A binder for this winged helix-turn-helix domain-containing protein from Vibrio has to cover a largely polar surface, where amides, hydroxyls and positive charges need partners to replace the water they lose. Every effect described here came from scoring a predicted interface structure, and none was confirmed by experiment.

Target sequence: MNIVKKNEINKMNTDSLWQLYPLAREQLVNNKTLKAKKLKSTECKALEVLIFNQGKVVSKQELLEQVWGDRVVSDNSVTQCIAQLRVALNDNGKEQKFIKTLPSKGYMLFEGVADLTYSEVENTKKNTPSHTEKKL

Starting binder sequence: SELEILREFFAGHPFGPVTDETIDYIYDYMLELVSEGYSLEEAVQIMVELIADELQDEYGIEIDDEVYEQIERIVSEVLRRLKRRRQ

Backbone model:
Amino acid sequence: MNIVKKNEINKMNTDSLWQLYPLAREQLVNNKTLKAKKLKSTECKALEVLIFNQGKVVSKQELLEQVWGDRVVSDNSVTQCIAQLRVALNDNGKEQKFIKTLPSKGYMLFEGVADLTYSEVENTKKNTPSHTEKKL
Amino acid sequence: SELEILREFFAGHPFGPVTDETIDYIYDYMLELVSEGYSLEEAVQIMVELIADELQDEYGIEIDDEVYEQIERIVSEVLRRLKRRRQ
Repeated sequence: MNIVKKNEINKMNTDSLWQLYPLAREQLVNNKTLKAKKLKSTECKALEVLIFNQGKVVSKQELLEQVWGDRVVSDNSVTQCIAQLRVALNDNGKEQKFIKTLPSKGYMLFEGVADLTYSEVENTKKNTPSHTEKKL
Repeated sequence: SELEILREFFAGHPFGPVTDETIDYIYDYMLELVSEGYSLEEAVQIMVELIADELQDEYGIEIDDEVYEQIERIVSEVLRRLKRRRQ
């Protein structure tokens, strides 16, 4: 009896706010509301790298290498990507609740902000992908 | 011009250390966000976060409430102007 109860408690008590599904259309899902946002491929890969290293600083160079591989891109690509990830996570550069900038060193995702799963089926409320506004 | 508005903003304290190259980059990215169809609110949020990160990371400028508000106001003004030009 206790085994099923403990498993349910563990699932109900997850600390993570977000779930990243790289294989389910690169979606970021809010674990409370089950609403999804579609990430660009580079944003999804960058968040994946940050989740793997949560609680540790990841340098701009490491992000460049891991996200863009051998492509020649500037450090500006990393900064743009982090800015878009902050917006996607409902974070901001003043409070830095989820992604912290460590000047001259890199970026860190705090522990417990997001989890990663390679499931090809996301857990959503059947909402359409994120309604991120694209009108300017 | 909107680039001149940005240059005048960054000439003021505490943004004086910010180079013309960085300002040009900020302007170019604003143009990119407008062309990609982000809403004004989303584009403002992205640009504020990018500028705050650049100032802190590259120039050591402290981002307190007043500095953040200044950035938000100028970003909103410039993006609103750029968006009107597309229409």

In the starting model, binder helices 2 and 3 lay against the target helix bearing T79, Q80, A83 and Q84, while helix 4 reached the target's loop residue K94. Each step edited the binder and was compared with the parent sequence, the best design up to that point.

The first step, Y38H, left predicted affinity about unchanged. This loop tyrosine had hydrogen-bonded to target Q84, which histidine only grazed, so the bond appeared dispensable.

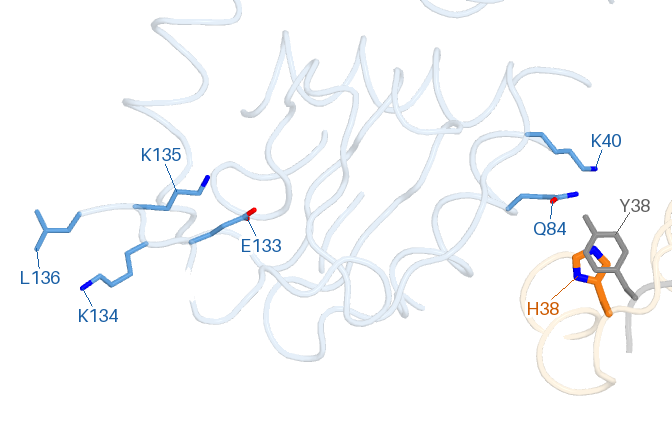
Y38H near target K40 and Q84, with the old side chain in gray, the new in orange and target residues in blue. These views use one predicted model apiece and draw its polar contacts as dashes; the discussion ignores those that don't recur across predictions.

With Y38E, predicted affinity rose, and the edit entered the parent sequence. Glutamate gave up the bond to target Q84 and found no steady contact, while binder Q56 gained packing against target T101. A negative charge near target K40 may have helped from a distance.

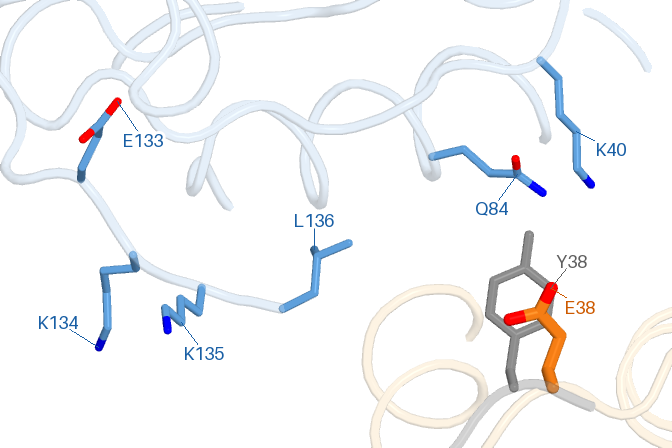
Y38E near target K40 and Q84.

Q56H was computed to be unfavorable. The helix 3 glutamine had hydrogen-bonded to target Q96 and rested on T101 and P103; histidine kept only P103. Binder D53 also lost its hold on target Y107, suggesting a disturbance beyond the edited position.

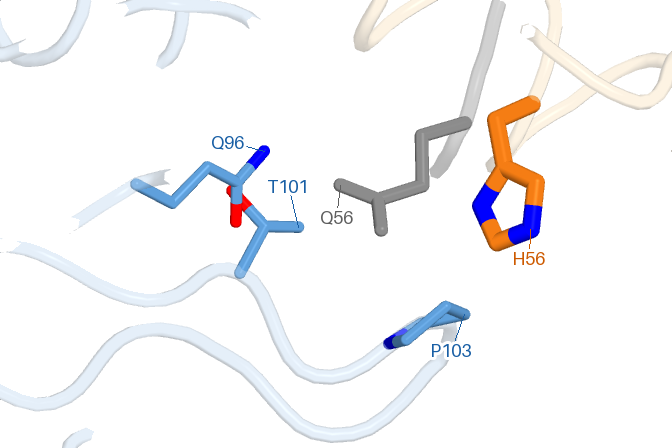
Q56H with target Q96, T101 and P103.

Predicted affinity held steady with E49N, which was not kept. The shorter, neutral side chain in helix 3 preserved packing on target A83 and N92 and the hydrogen bond to the G93 backbone. It added contact with target R86, though binder D53 and Q56 lost hydrogen bonds. Charge here seemed optional.

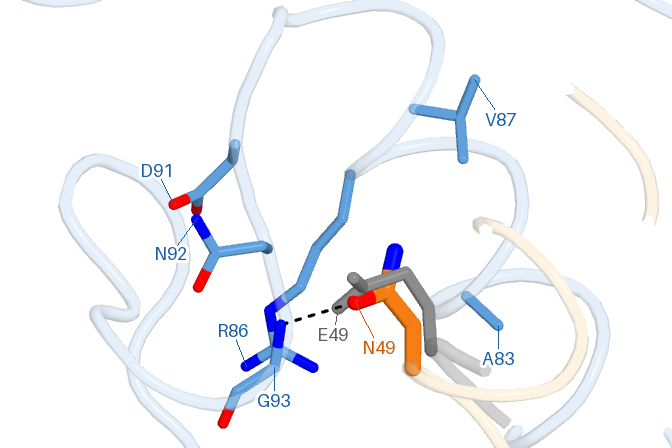
E49N with target A83, R86, N92 and G93.

L50K made predicted affinity fall sharply. The helix 3 leucine had packed against target T79 and Q80, but with lysine the binder could no longer be placed reliably. Burying a charge at the center of the interface was probably too costly.

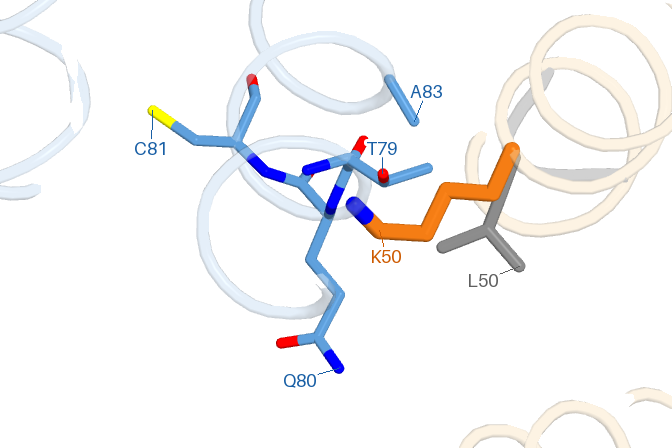
L50K laid onto the parent sequence's pose, with target T79, Q80 and A83.

Y68Q decreased predicted affinity. The helix 4 ring had lain against target N92 and K94, whereas glutamine merely brushed K94, and binder Q56 lost its contacts with target Q96 and T101. A broad ring likely supported the lysine's hydrocarbon stem better.

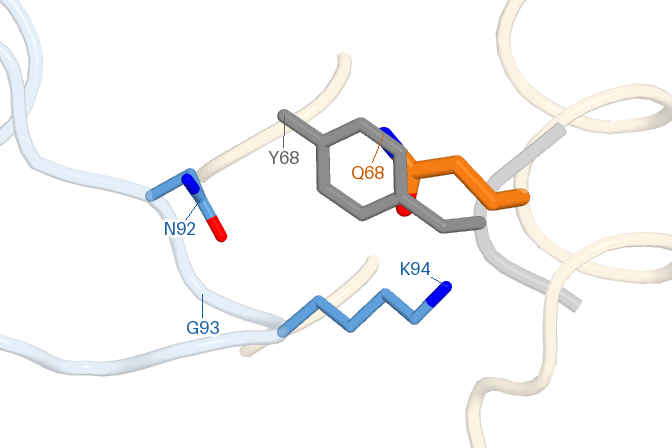
Y68Q with target N92, G93 and K94.

The pair D57I/D64E was computed to be unfavorable. In helix 3, D57 had formed a salt bridge with target K60 and a hydrogen bond to the S104 backbone. Isoleucine offered only packing, on target K60, T101, G106 and Y107. Loop position 64 lost its faint touch on target K94, and binder D65 lost its salt bridge there. This step could not separate the two edits.

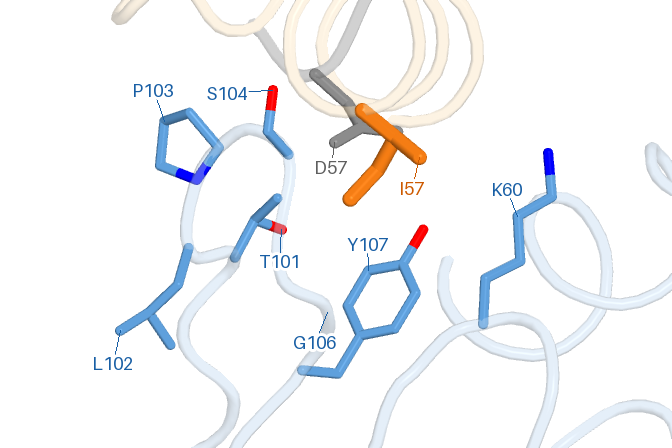
D57I with target K60, T101, S104, G106 and Y107.

Predicted affinity increased with L33Q/R80E, and both edits joined the parent sequence. Neither original residue had steady target contact; afterward, Q33 in helix 2 just reached target Q84, while E80 in helix 4 remained out of contact. A more negative binder might suit this basic site, but neither edit was tested alone.

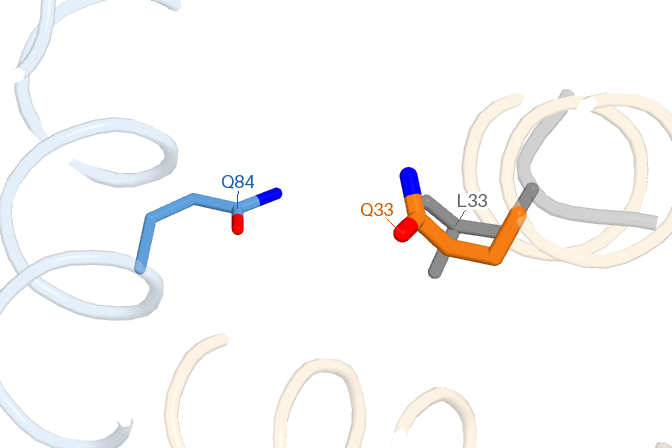
L33Q with target Q84.

D64E on its own decreased predicted affinity. Neither loop acid touched the target steadily. Binder E58 lost its salt bridge to target K60, but also moved away from the like-charged target D75, so the contacts gave no clear explanation. The edit could have contributed to the loss seen with D57I/D64E.

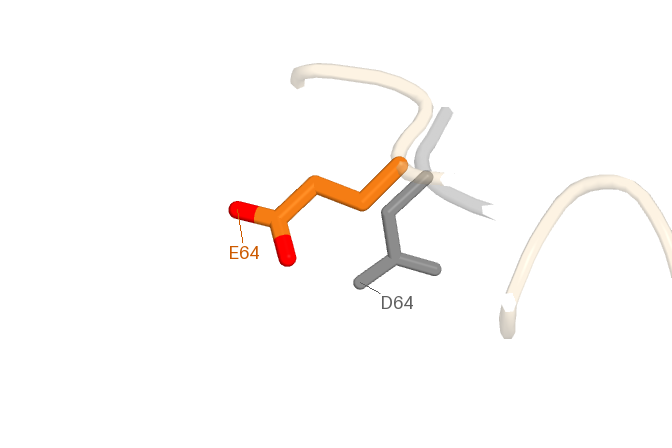
D64E, with no target residue close enough to be drawn.

With L50F, predicted affinity rose sharply, and the parent sequence took on the phenylalanine. Like leucine, it packed on target T79 and Q80, although it no longer touched A83, and binder Y25 and I46 shed some contacts. The larger nonpolar face presumably fitted this patch more closely, a benefit that a simple inventory of partners would miss.

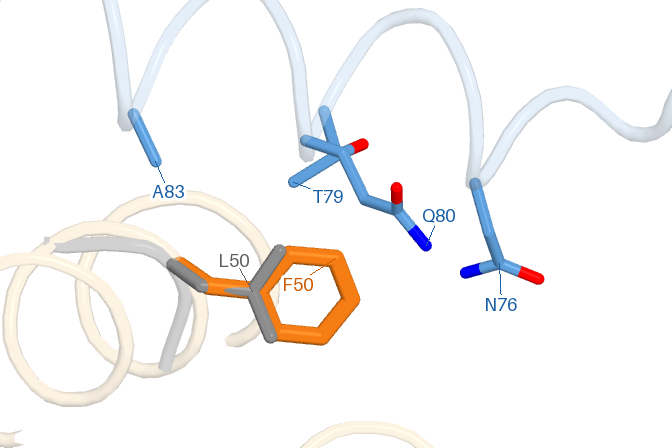
L50F with target N76, T79, Q80 and A83.

Predicted affinity fell with E38Y/D53T. The restored tyrosine packed on target K40 and Q84 and hydrogen-bonded to target E43. In helix 3, D53 had made a salt bridge to target R86 and hydrogen bonds to T101 and Y107; threonine retained some packing but hydrogen-bonded only to R86. Binder Y25 and Y29 also lost their bonds to target Q80 and Q84.

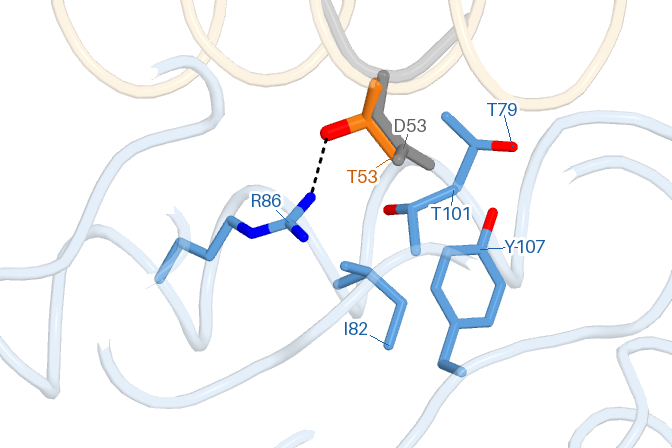
D53T with target T79, I82, R86, T101 and Y107.

E38Y alone was computed to be strongly unfavorable. Where glutamate had made no steady contact, tyrosine only skimmed target K40 and Q84, again suggesting that charge mattered more than touch. Because this loss exceeded the previous one, that step could not be taken as evidence against D53T.

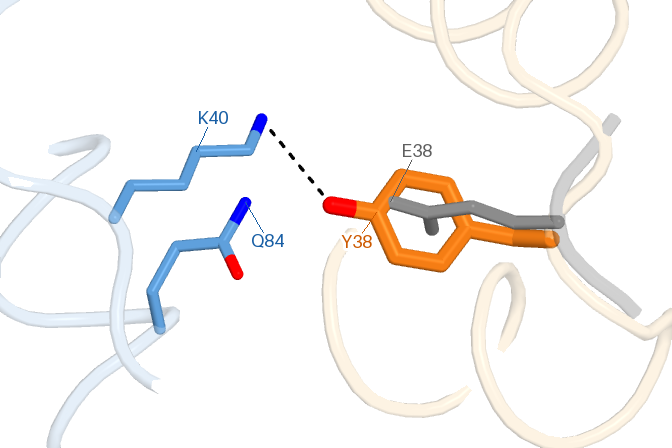
E38Y with target K40 and Q84.

Q56H/D64T was computed to be roughly neutral, and the parent sequence stayed as it was. This time histidine preserved the hydrogen bond to target Q96 and the packing on T101 and P103. Threonine, like aspartate, grazed target K94, against which binder I63 now packed. Histidine's effect therefore seemed to depend on the surrounding sequence.

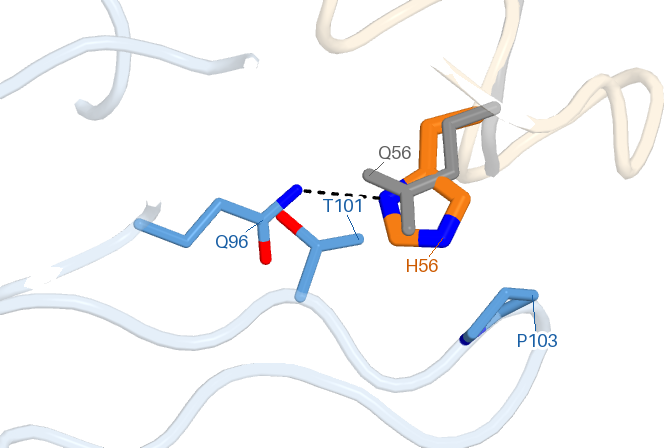
Q56H with target Q96, T101 and P103.

A large decrease in predicted affinity followed Y29T/D57L. The helix 2 tyrosine had packed on target Q80 and hydrogen-bonded to Q84, while the short threonine scarcely reached Q80. Leucine, like isoleucine earlier, traded the polar links to target K60 and S104 for packing. Binder E36 also lost its salt bridge to target K40. Either edit could have been responsible.

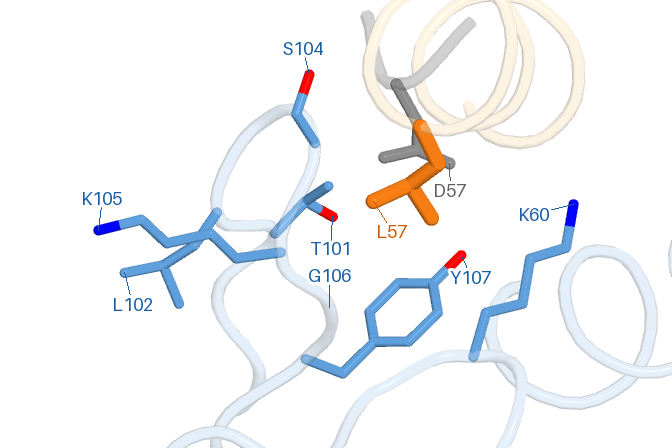
D57L with target K60, T101, S104, G106 and Y107.

I63L caused predicted affinity to fall steeply. The loop isoleucine had lightly touched target G93 and K94, and leucine touched only G93. So small a contact change did not explain the result; moving the side-chain branch may have altered the loop between helices 3 and 4.

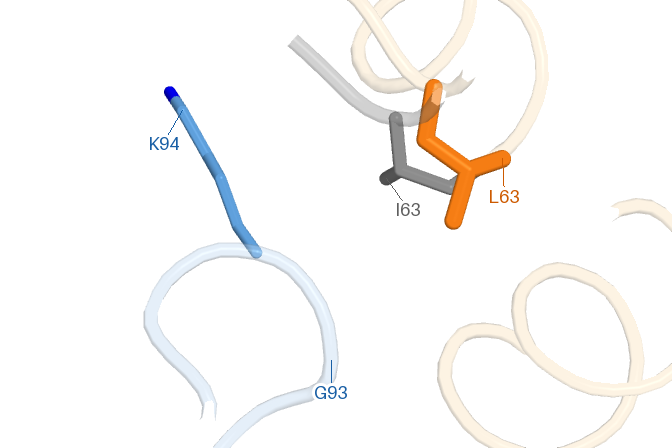
I63L with target G93 and K94.

I46P/F50P was computed to be highly unfavorable. The original residues had packed on target Q84 and on T79 and Q80, respectively, and without them no reliable binding pose emerged. Proline lacks a backbone amide hydrogen, so two of them probably disrupted helix 3 as well as removing its nonpolar face.

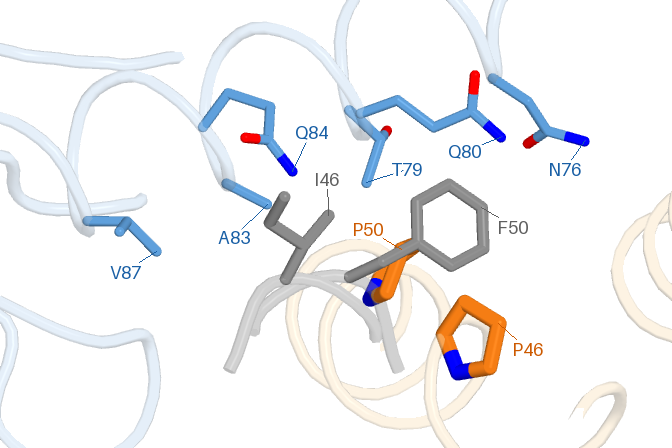
I46P/F50P with target T79, Q80, Q84 and V87.

Predicted affinity decreased markedly with Y29F. The ring still packed on target Q80, but removing the hydroxyl eliminated the hydrogen bond to Q84. Contacts gained by binder I46 and E54 did not compensate, and Q56 left target T101. The hydroxyl was the likely key, which could also help explain the Y29T/D57L result.

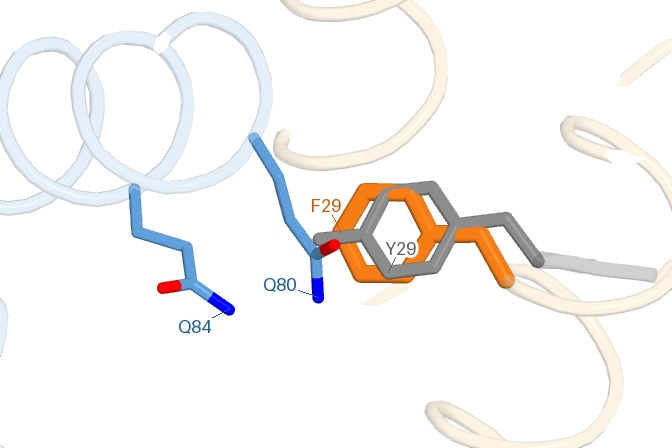
Y29F with target Q80 and Q84.

For Y25R/E38D, predicted affinity fell a long way. Arginine in helix 2 kept the tyrosine's packing on target N76 but lost its hydrogen bond to Q80, and binder F50 picked up contact with N76. Neither acid at position 38 made steady contact. The lost bond and added positive charge were plausible causes, although a cost from shortening the acid could not be excluded.

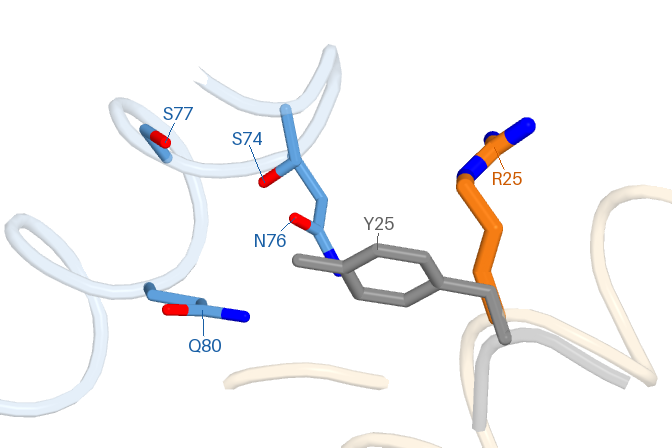
Y25R with target N76, S77 and Q80.

The best design carried L33Q/Y38E/L50F/R80E. Its interface was modelled with confidence, and its predicted affinity was far above that of the starting binder.

Final binder sequence: SELEILREFFAGHPFGPVTDETIDYIYDYMLEQVSEGESLEEAVQIMVEFIADELQDEYGIEIDDEVYEQIERIVSEVLERLKRRRQ

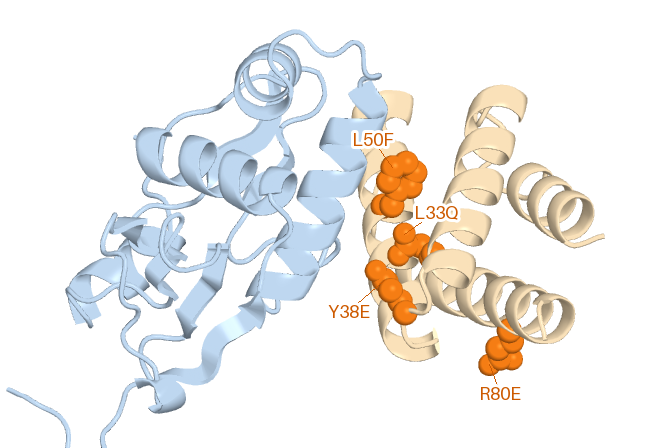
The final complex, with the target in pale blue, the binder in pale orange and the changed side chains as orange spheres.

For this target, the predictions favored a nonpolar center surrounded by well-placed polar partners. Binder position 50 did best with phenylalanine against target T79 and Q80, with I46 packing alongside on target Q84. Binder Y29 needed its hydroxyl facing target Q84, Y68 was preferred over glutamine beside target K94, and the loop favored I63 and D64 over leucine and glutamate. Glutamate was the best residue tried at position 38, even without direct contact.

Binder Y25 at target Q80, D53 at target R86, T101 and Y107, and D57 at target K60 and S104 also carried the modelled interface, though they were never edited alone. Position 49 tolerated an amide, and position 56 accepted histidine in only one setting. The predictions argued against lysine at 50, paired prolines in helix 3 and a return to tyrosine at 38, and gave no support for trading the acid at 57 for hydrophobic packing.